# Nanobody mutations against a COQ10 START domain protein

Target, a coenzyme Q-binding protein COQ10 START domain-containing protein from Gammaproteobacteria: MKIKKEVIILEDINKVFKIINTVENYKNFVPYCNDSFITENSDGTIKGTLKFNLKGFDVTFTTNNSSKHNENINMVLSEGPFKNLEGSFDFKQIKDSTNINFTLDYSVTNPLIDTILDKSMQKIANILIEALINECKR

Starting binder, a 113-residue nanobody (VHH): QVQLQESGGGLVQAGGSLRLSCAASGNTYGNIIMGWYRQAPGKEREFVAAINFEGDTAYADSVKGRFTISRDNAKNTVYLQMNSLKPEDTAVYYCASGLGRYWGQGTQVTVSS

Predicted starting complex, target first:
């Protein structure tokens, strides 16, 4: 597990889950995210795409997404540079708050660049998670 | 779709210097890291250097201390400054992004003794 974050938000789980699961709205509140959208695969599964411009670097992530309402969202890379990339959000209602566990795991075939890749992915994850927390609290 | 265009290759004497450029444009996947690879005749393509969007760098052992990768964020351009060139640095140099998913056409570097 390369990245793990646990966050507690003083908001109802229905609100929190809806915000995080509505990937097509991310462009409206995630810093450096200039496009976000969903598409449907021919087999009925859903793809989510996020496009960032990070200091002039254009970065795109496209994942196959599945979810169980108010329980989890799972994301598996469908297009991109990684050998494997899997992410998840896990949600639990705790009294009047929502507990969110975010995990991201990935691997590549070139160990010489792994260290600088890990730094890049941590930065992108932090940007995304902070933006999601802030949007949930609005 | 990423478009990568290399420039700056050429013929140089051993001990000399060259600066390669790679301009990236178009719709992109995984421009998280951009880098340089090279392929000498009859050999496998090998990693040379990479840079992420924060400016962190990685180098192959064979070029450390002689080559410097850098980026101009405003121009979406990556550079490879090659100093103290040796005949064994002779190769076609390729710009790559997306962890090797996207490649330029390559630029020839020839180092004569």
């Amino acid at each position: 597990m390369k990245i793990k974050k646990e966050v507690i938000i003083l908001e109802d789980i229905n609100k929190v889950f809806k915000i995080i699961n509505t990937v097509e709205n991310y462009k409206n509140f995630v810093p450096y995210c200039n496009d976000s959208f969903i598409t449907e695969n021919s087999d009925g599964t859903i793809k989510g795409t996020l496009k960032f411009n990070l200091k002039g670097f254009d970065v795109t992530f496209t994942t196959n997404n599945s979810s169980k309402h108010n329980e989890n969202i799972n994301m598996v890379l469908s297009e991109g540079p990684f050998k494997n990339l899997e992410g998840s959000f896990d949600f639990k209602q705790i009294k009047d708050s929502t507990n969110i566990n975010f995990t991201l795991d990935y691997s590549v075939t070139n160990p010489l660049i792994d260290t600088i890749l890990d730094k890049s992915m941590q930065k992108i994850a932090n940007i995304l998670i902070e933006a999601l927390i802030n949007e949930c609290k609005r | 779709q990423v478009q990568l265009q290399e420039s700056g290759g050429g013929l140089v004497q051993a001990g000399g210097s060259l600066r390669l450029s790679c301009a990236a444009s178009g719709n992109t996947y995984g421009n998280i890291i951009m880098g340089w690879y090279r392929q000498a005749p009859g050999k496998e393509r090998e990693f040379v250097a990479a840079i992420n969007f924060e400016g962190d760098t990685a180098y192959a052992d064979s070029v450390k201390g002689r080559f410097t990768i850098s980026r101009d964020n405003a121009k979406n351009t990556v550079y490879l400054q090659m100093n103290s060139l040796k005949p064994e640095d002779t190769a076609v140099y390729y710009c790559a992004s997306g962890l090797g998913r996207y490649w330029g056409q390559g630029t020839q570097v020839t180092v004569s003794s």

The site spanned the target's strand and loop residues from Asn53 to Val59, a loop carrying Pro81 and Phe82, and a helical stretch from Leu112 to Ile124. It was largely hydrophobic, with charges at Lys55, Asp58, Lys119 and Lys123.

All structures and binding outcomes here were computed, and none was measured. Each variant was built on and compared with the working design, the best one up to that point. Numbering is sequential along each chain and follows no antibody scheme.

## 1. Y29K + I33D + R101T

In the binder's CDR1, Tyr29 rested against target Thr60, and Ile33 against Ile116 and Leu117. Arg101 in CDR3 only grazed target Glu79 and Gly80. The variant underperformed in silico by a wide margin and was dropped.

It could not be placed reliably on the target. A carboxylate facing two aliphatic side chains was a plausible cause, though the three mutations were not separated.

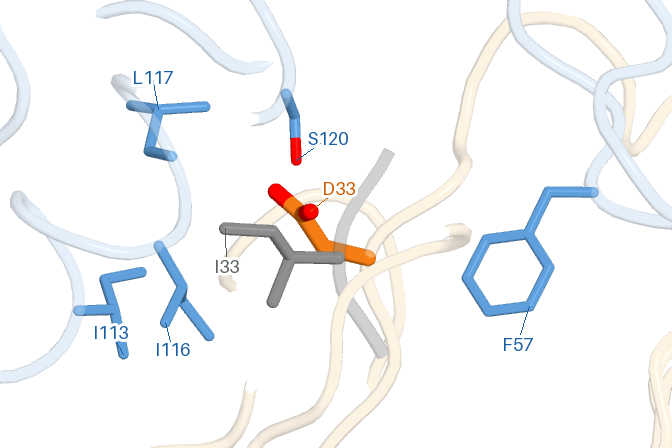
I33D overlaid on the earlier pose near target Ile116 and Leu117, with the old side chain gray, the new one orange and target residues blue. Here and below, any dashes link polar atoms that lie close in one sampled model; the text counts only contacts that most of the models share.

## 2. N52I

Binder Asn52 in CDR2 lay against target Ile116 and hydrogen-bonded to its backbone and to Ser120. Predicted binding was much weaker with isoleucine, so Asn52 stayed.

No dependable complex emerged. Isoleucine has no side-chain donor or acceptor, and it probably left those polar target groups without a partner.

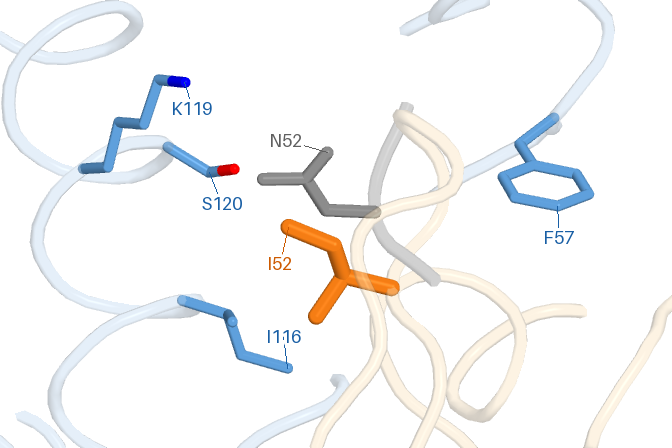
N52I with target Phe57, Ile116, Lys119 and Ser120.

## 3. N27T

Asn27 in the binder's CDR1 made only glancing contact with target Thr60. The predicted effect was about neutral, and the mutation was not adopted.

Thr27 had no consistent target partner, and binder Asn52 lost its packing against Ile116. Position 27 appeared too peripheral for an exchange of small polar residues to matter.

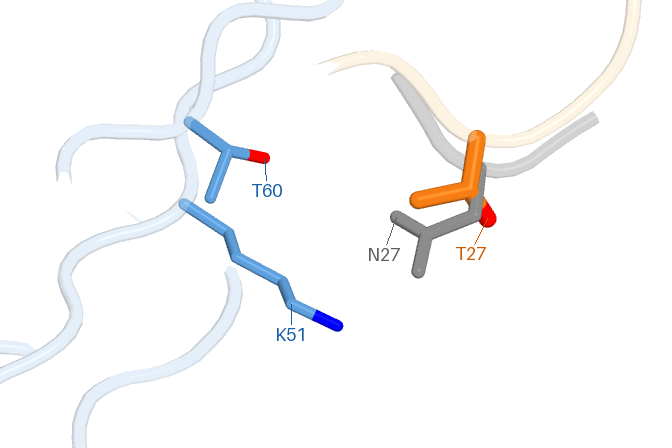
N27T with target Lys51 and Thr60.

## 4. Y29D + I32V + L99H

Binder Tyr29 touched target Thr60, while Ile32 sat among Val59, Phe61, Phe82 and Ile124. Leu99 in CDR3 met target Pro81, Phe82 and Leu117. The predicted effect was strongly negative, and none of the mutations was kept.

The binding mode became uncertain. Polar histidine may have suited Leu99's hydrophobic surroundings poorly, or losing the tyrosine ring may have been costly, but no single mutation could be blamed.

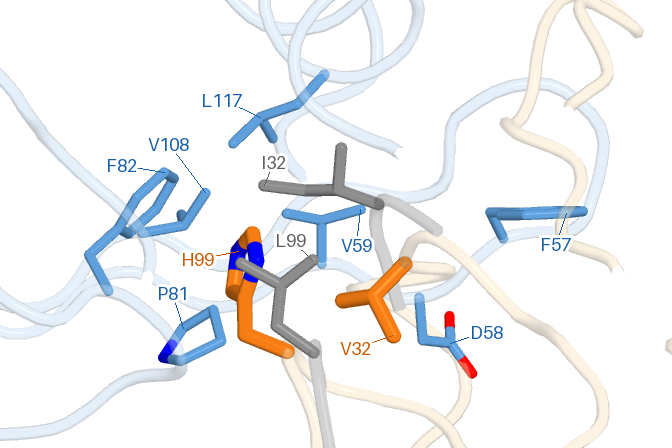
I32V and L99H overlaid on the earlier pose, with target residues including Val59, Pro81, Phe82 and Leu117.

## 5. N31G

Binder Asn31 in CDR1 just brushed target Phe57. The glycine variant outperformed in silico and became the working design.

Gly31 lightly touched target Phe57, Asp58 and Val59. Elsewhere, binder Ala24 gained contact with Phe57, and Tyr29 with Pro81. Removing the side chain likely let CDR1 settle closer to the target strand.

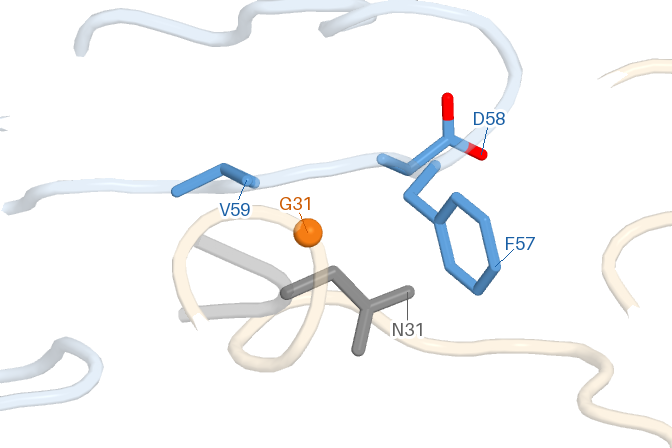
N31G with target Phe57, Asp58 and Val59.

## 6. T28R

Thr28 in the binder's CDR1 skimmed target Asp58, Val59 and Thr60. Predicted binding was stronger with arginine, which was carried forward.

Arg28 made a backbone-to-backbone hydrogen bond with target Thr60 and a salt bridge with Glu79. Its long, positive side chain could reach an acidic partner, which probably contributed to the gain.

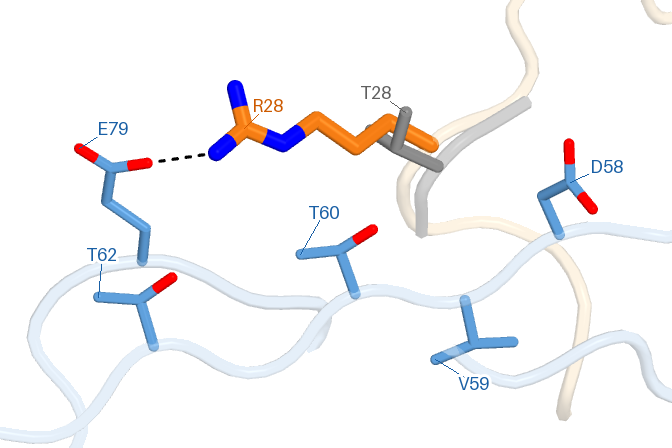
T28R with target residues including Asp58, Thr60 and Glu79.

## 7. I32V + M34V + E54N

In the binder's CDR1, Ile32 contacted target Val59, Phe61, Phe82 and Ile124, whereas Met34 had no regular partner. Glu54 in CDR2 formed salt bridges with target Lys55 and Lys123. The predicted effect was positive, and all three mutations entered the working design.

Val32 lay against target Val59 and Ser120, Val34 met Phe57, and Asn54 only brushed the lysines. Binder Arg28 lost its backbone bond to Thr60 and now packed and formed a salt bridge with Asp58. Binder Tyr29 left Gly80 and gained a backbone hydrogen bond with Gly56, while Asn52 lost its bond to the Ile116 backbone. A reseating of CDR1 may have outweighed the lost interactions, although the credit could not be divided among the mutations.

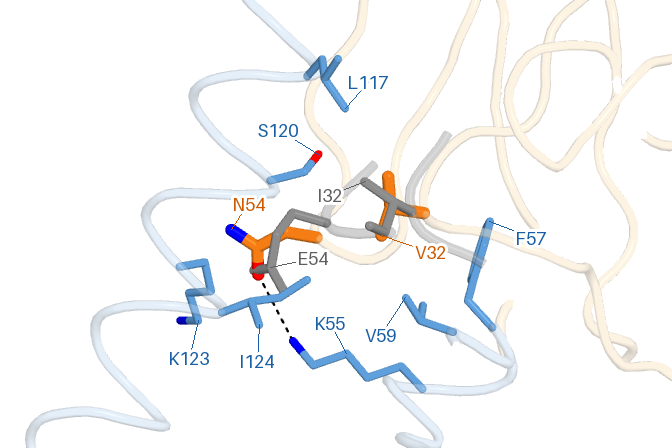
I32V and E54N with target residues including Lys55, Val59, Ser120 and Lys123.

## 8. Y29L

Binder Tyr29 now lay against target Phe57, with its backbone hydrogen-bonded to those of Gly56 and Asp58. Leucine underperformed severely in silico and was rejected.

The prediction gave no trustworthy placement. Leucine offers the same backbone groups, so the tyrosine side chain probably mattered, perhaps by holding the loop in shape against Phe57.

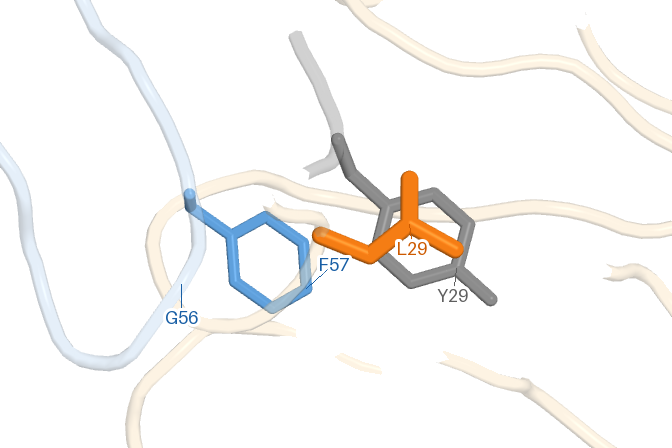
Y29L overlaid on the earlier pose, with target Gly56 and Phe57.

## 9. R28V

Binder Arg28 leaned on target Asp58 and formed a salt bridge with it. With valine, predicted binding was weaker, and arginine was retained.

Val28 still contacted Asp58 but could not pair with its charge. Together with T28R, this suggested that a long, positive side chain suited the position better than a short, neutral one.

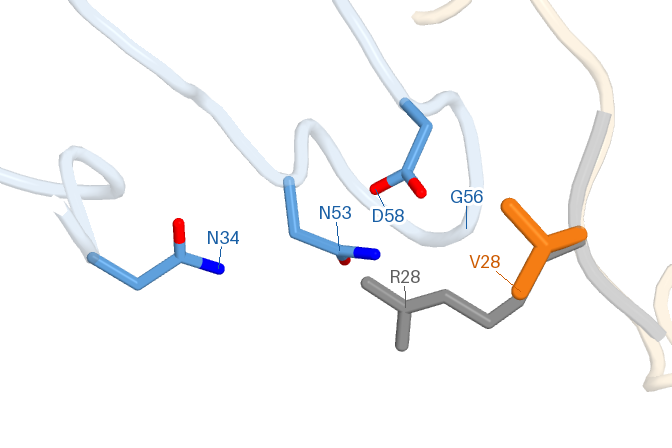
R28V with target Asn34, Asn53, Gly56 and Asp58.

## 10. D56T + G98F + L99I

Binder Asp56 in CDR2 rested against target Lys119. In CDR3, Gly98 grazed target Pro81, and Leu99 contacted Pro81, Phe82 and Leu117. The combination had a large negative predicted effect and was discarded.

No convincing complex was modelled. Crowding by phenylalanine, altered branching at position 99 and loss of the charge near Lys119 were all possible causes.

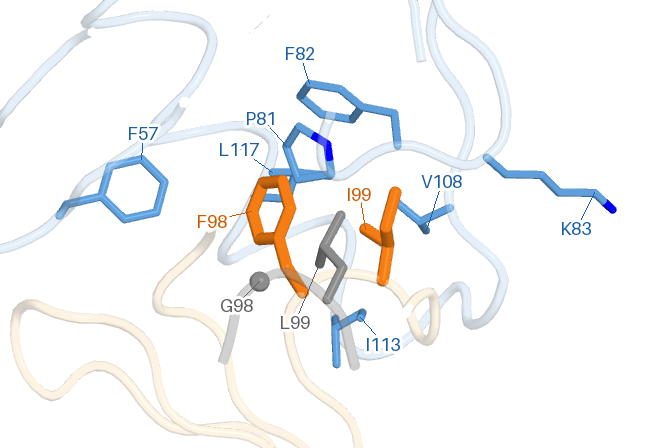
L99I and G98F with target residues including Pro81, Phe82 and Leu117.

## 11. N52T

Binder Asn52 still lay against target Ile116 and hydrogen-bonded to Ser120. Threonine made predicted binding far weaker, leaving the working design unchanged.

The nanobody again lacked a reliable position on the target. Threonine can hydrogen-bond, but it is shorter than asparagine and, like isoleucine, branches at the beta carbon. Both substitutions pointed to a need for the amide's particular reach and shape.

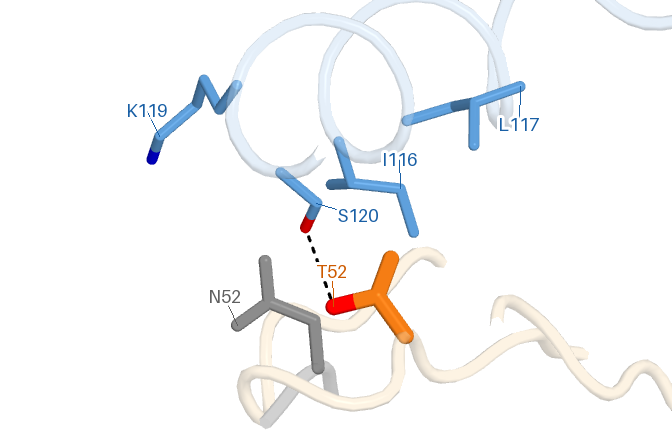
N52T with target Ile116, Leu117, Lys119 and Ser120.

## 12. D56G

The binder's Asp56 sat against target Lys119. In silico, the glycine variant underperformed heavily, and it was set aside.

Gly56 no longer met Lys119 and only skimmed Ile116, although binder Asn52 regained its bond to the Ile116 backbone. The cost probably came from losing packing and a negative charge beside the lysine, or from loosening CDR2.

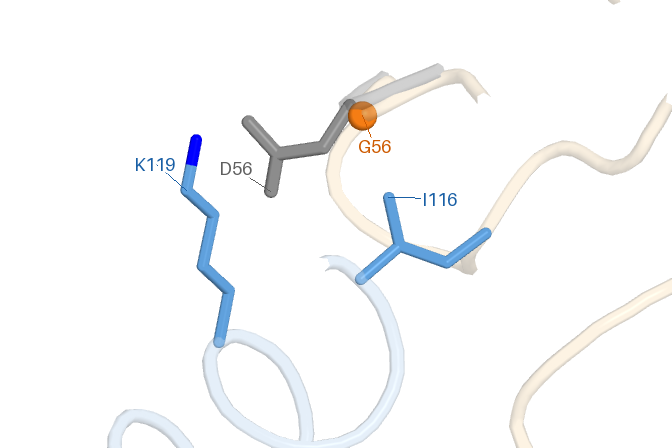
D56G with target Ile116 and Lys119.

## 13. V34K

Binder Val34 in CDR1 contacted target Phe57. The predicted effect of lysine was sharply negative, so valine remained.

Lys34 still reached Phe57, and binder Asn52 recovered its bond to the Ile116 backbone. However, binder Arg28 lost its packing and salt bridge with Asp58, and Tyr29 lost its backbone bond to Gly56. A long, charged residue at this normally inward-facing position likely displaced CDR1.

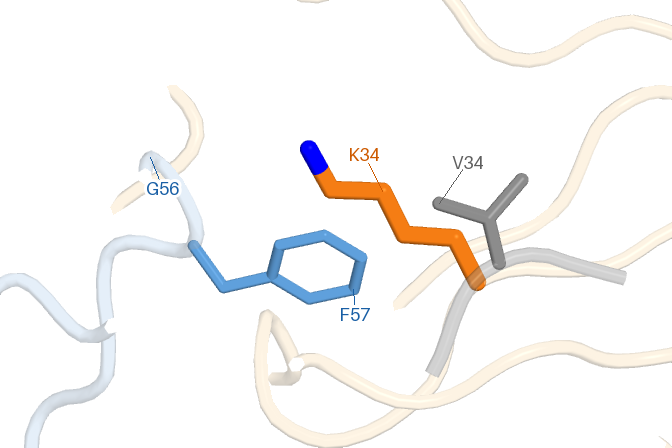
V34K with target Gly56 and Phe57.

## 14. G31A

Binder Gly31 made a backbone-to-backbone hydrogen bond with target Asp58. Predicted binding fell to a much weaker level with alanine, and glycine was kept.

Ala31 preserved that bond, but binder Asn76 in the framework lost its hydrogen bond to the Gly56 backbone. This change hardly explained so large a drop. Since glycine had also outperformed asparagine in silico, the loop may have needed its small size or backbone freedom.

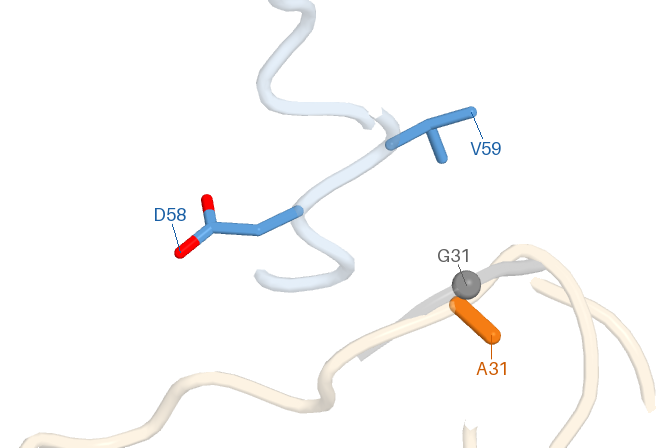
G31A with target Asp58 and Val59.

## 15. F53M

Binder Phe53 in CDR2 nestled among target Leu54, Phe57, Ser120, Lys123 and Ile124. Methionine underperformed in silico and was not taken forward.

Met53 touched the same residues, while binder Asn52 regained its Ile116 backbone bond and Asp56 formed a salt bridge with Lys119. The contacts alone therefore did not account for the result. A rigid aromatic ring may have filled the space better than a flexible chain.

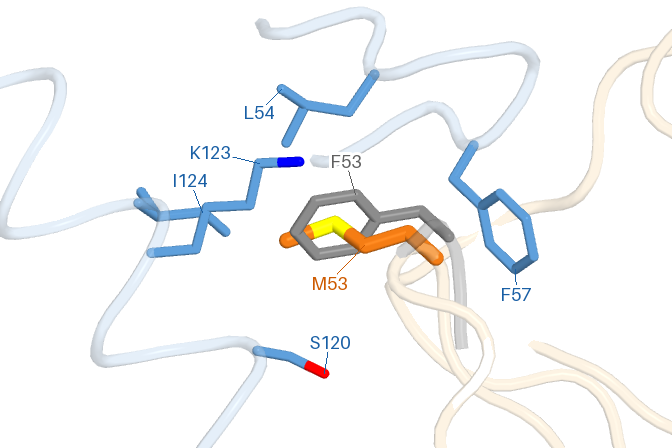
F53M with target Leu54, Phe57, Ser120, Lys123 and Ile124.

## Final design

The best design overall was variant 7, which carried T28R + N31G + I32V + M34V + E54N: QVQLQESGGGLVQAGGSLRLSCAASGNRYGGVIVGWYRQAPGKEREFVAAINFNGDTAYADSVKGRFTISRDNAKNTVYLQMNSLKPEDTAVYYCASGLGRYWGQGTQVTVSS

Its predicted binding was far stronger than that of the starting nanobody, and its interface was modelled with confidence.

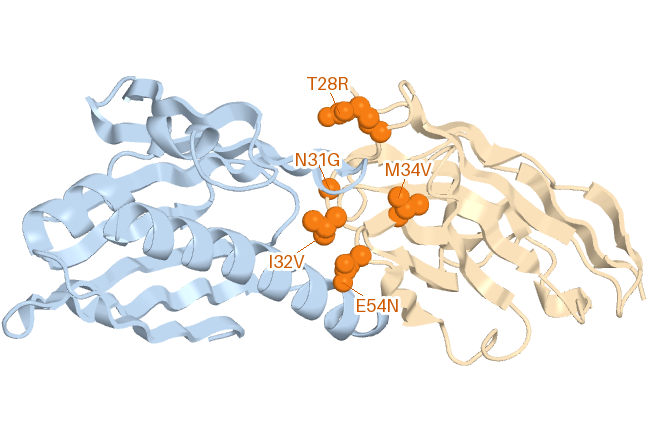
The whole final complex, with the target pale blue, the binder pale orange and side chains that differ from the start as orange spheres.

## What the predictions favored

Along the target's Gly56 to Val59 segment, the predictions favored a close-fitting CDR1. The binder did best with positive Arg28 beside Asp58, aromatic Tyr29 against Phe57 and no side chain at position 31, with the backbones of residues 29 and 31 hydrogen-bonded to the target. Compact, hydrophobic Val32 and Val34 fitted here, though their benefit was seen only together with E54N.

At the target helix, the predictions favored the amide of binder Asn52 at Ser120, acidic Asp56 beside Lys119 and aromatic Phe53 between Phe57 and Ile124. Hydrophobic binder residues covered the rest: Ile33 met Ile116 and Leu117, Phe47 met Leu112 and Ile113, and Leu99 met Pro81, Phe82 and Leu117. Framework Arg71 and Asn76 bonded to the backbones of target Lys55 and Gly56, respectively. None of these five positions was mutated alone.

The changes to avoid, as predicted, were leucine at 29, even a methyl group at 31, lysine at 34, beta-branched residues at 52 and glycine at 56. Valine at 28 and methionine at 53 carried smaller predicted costs.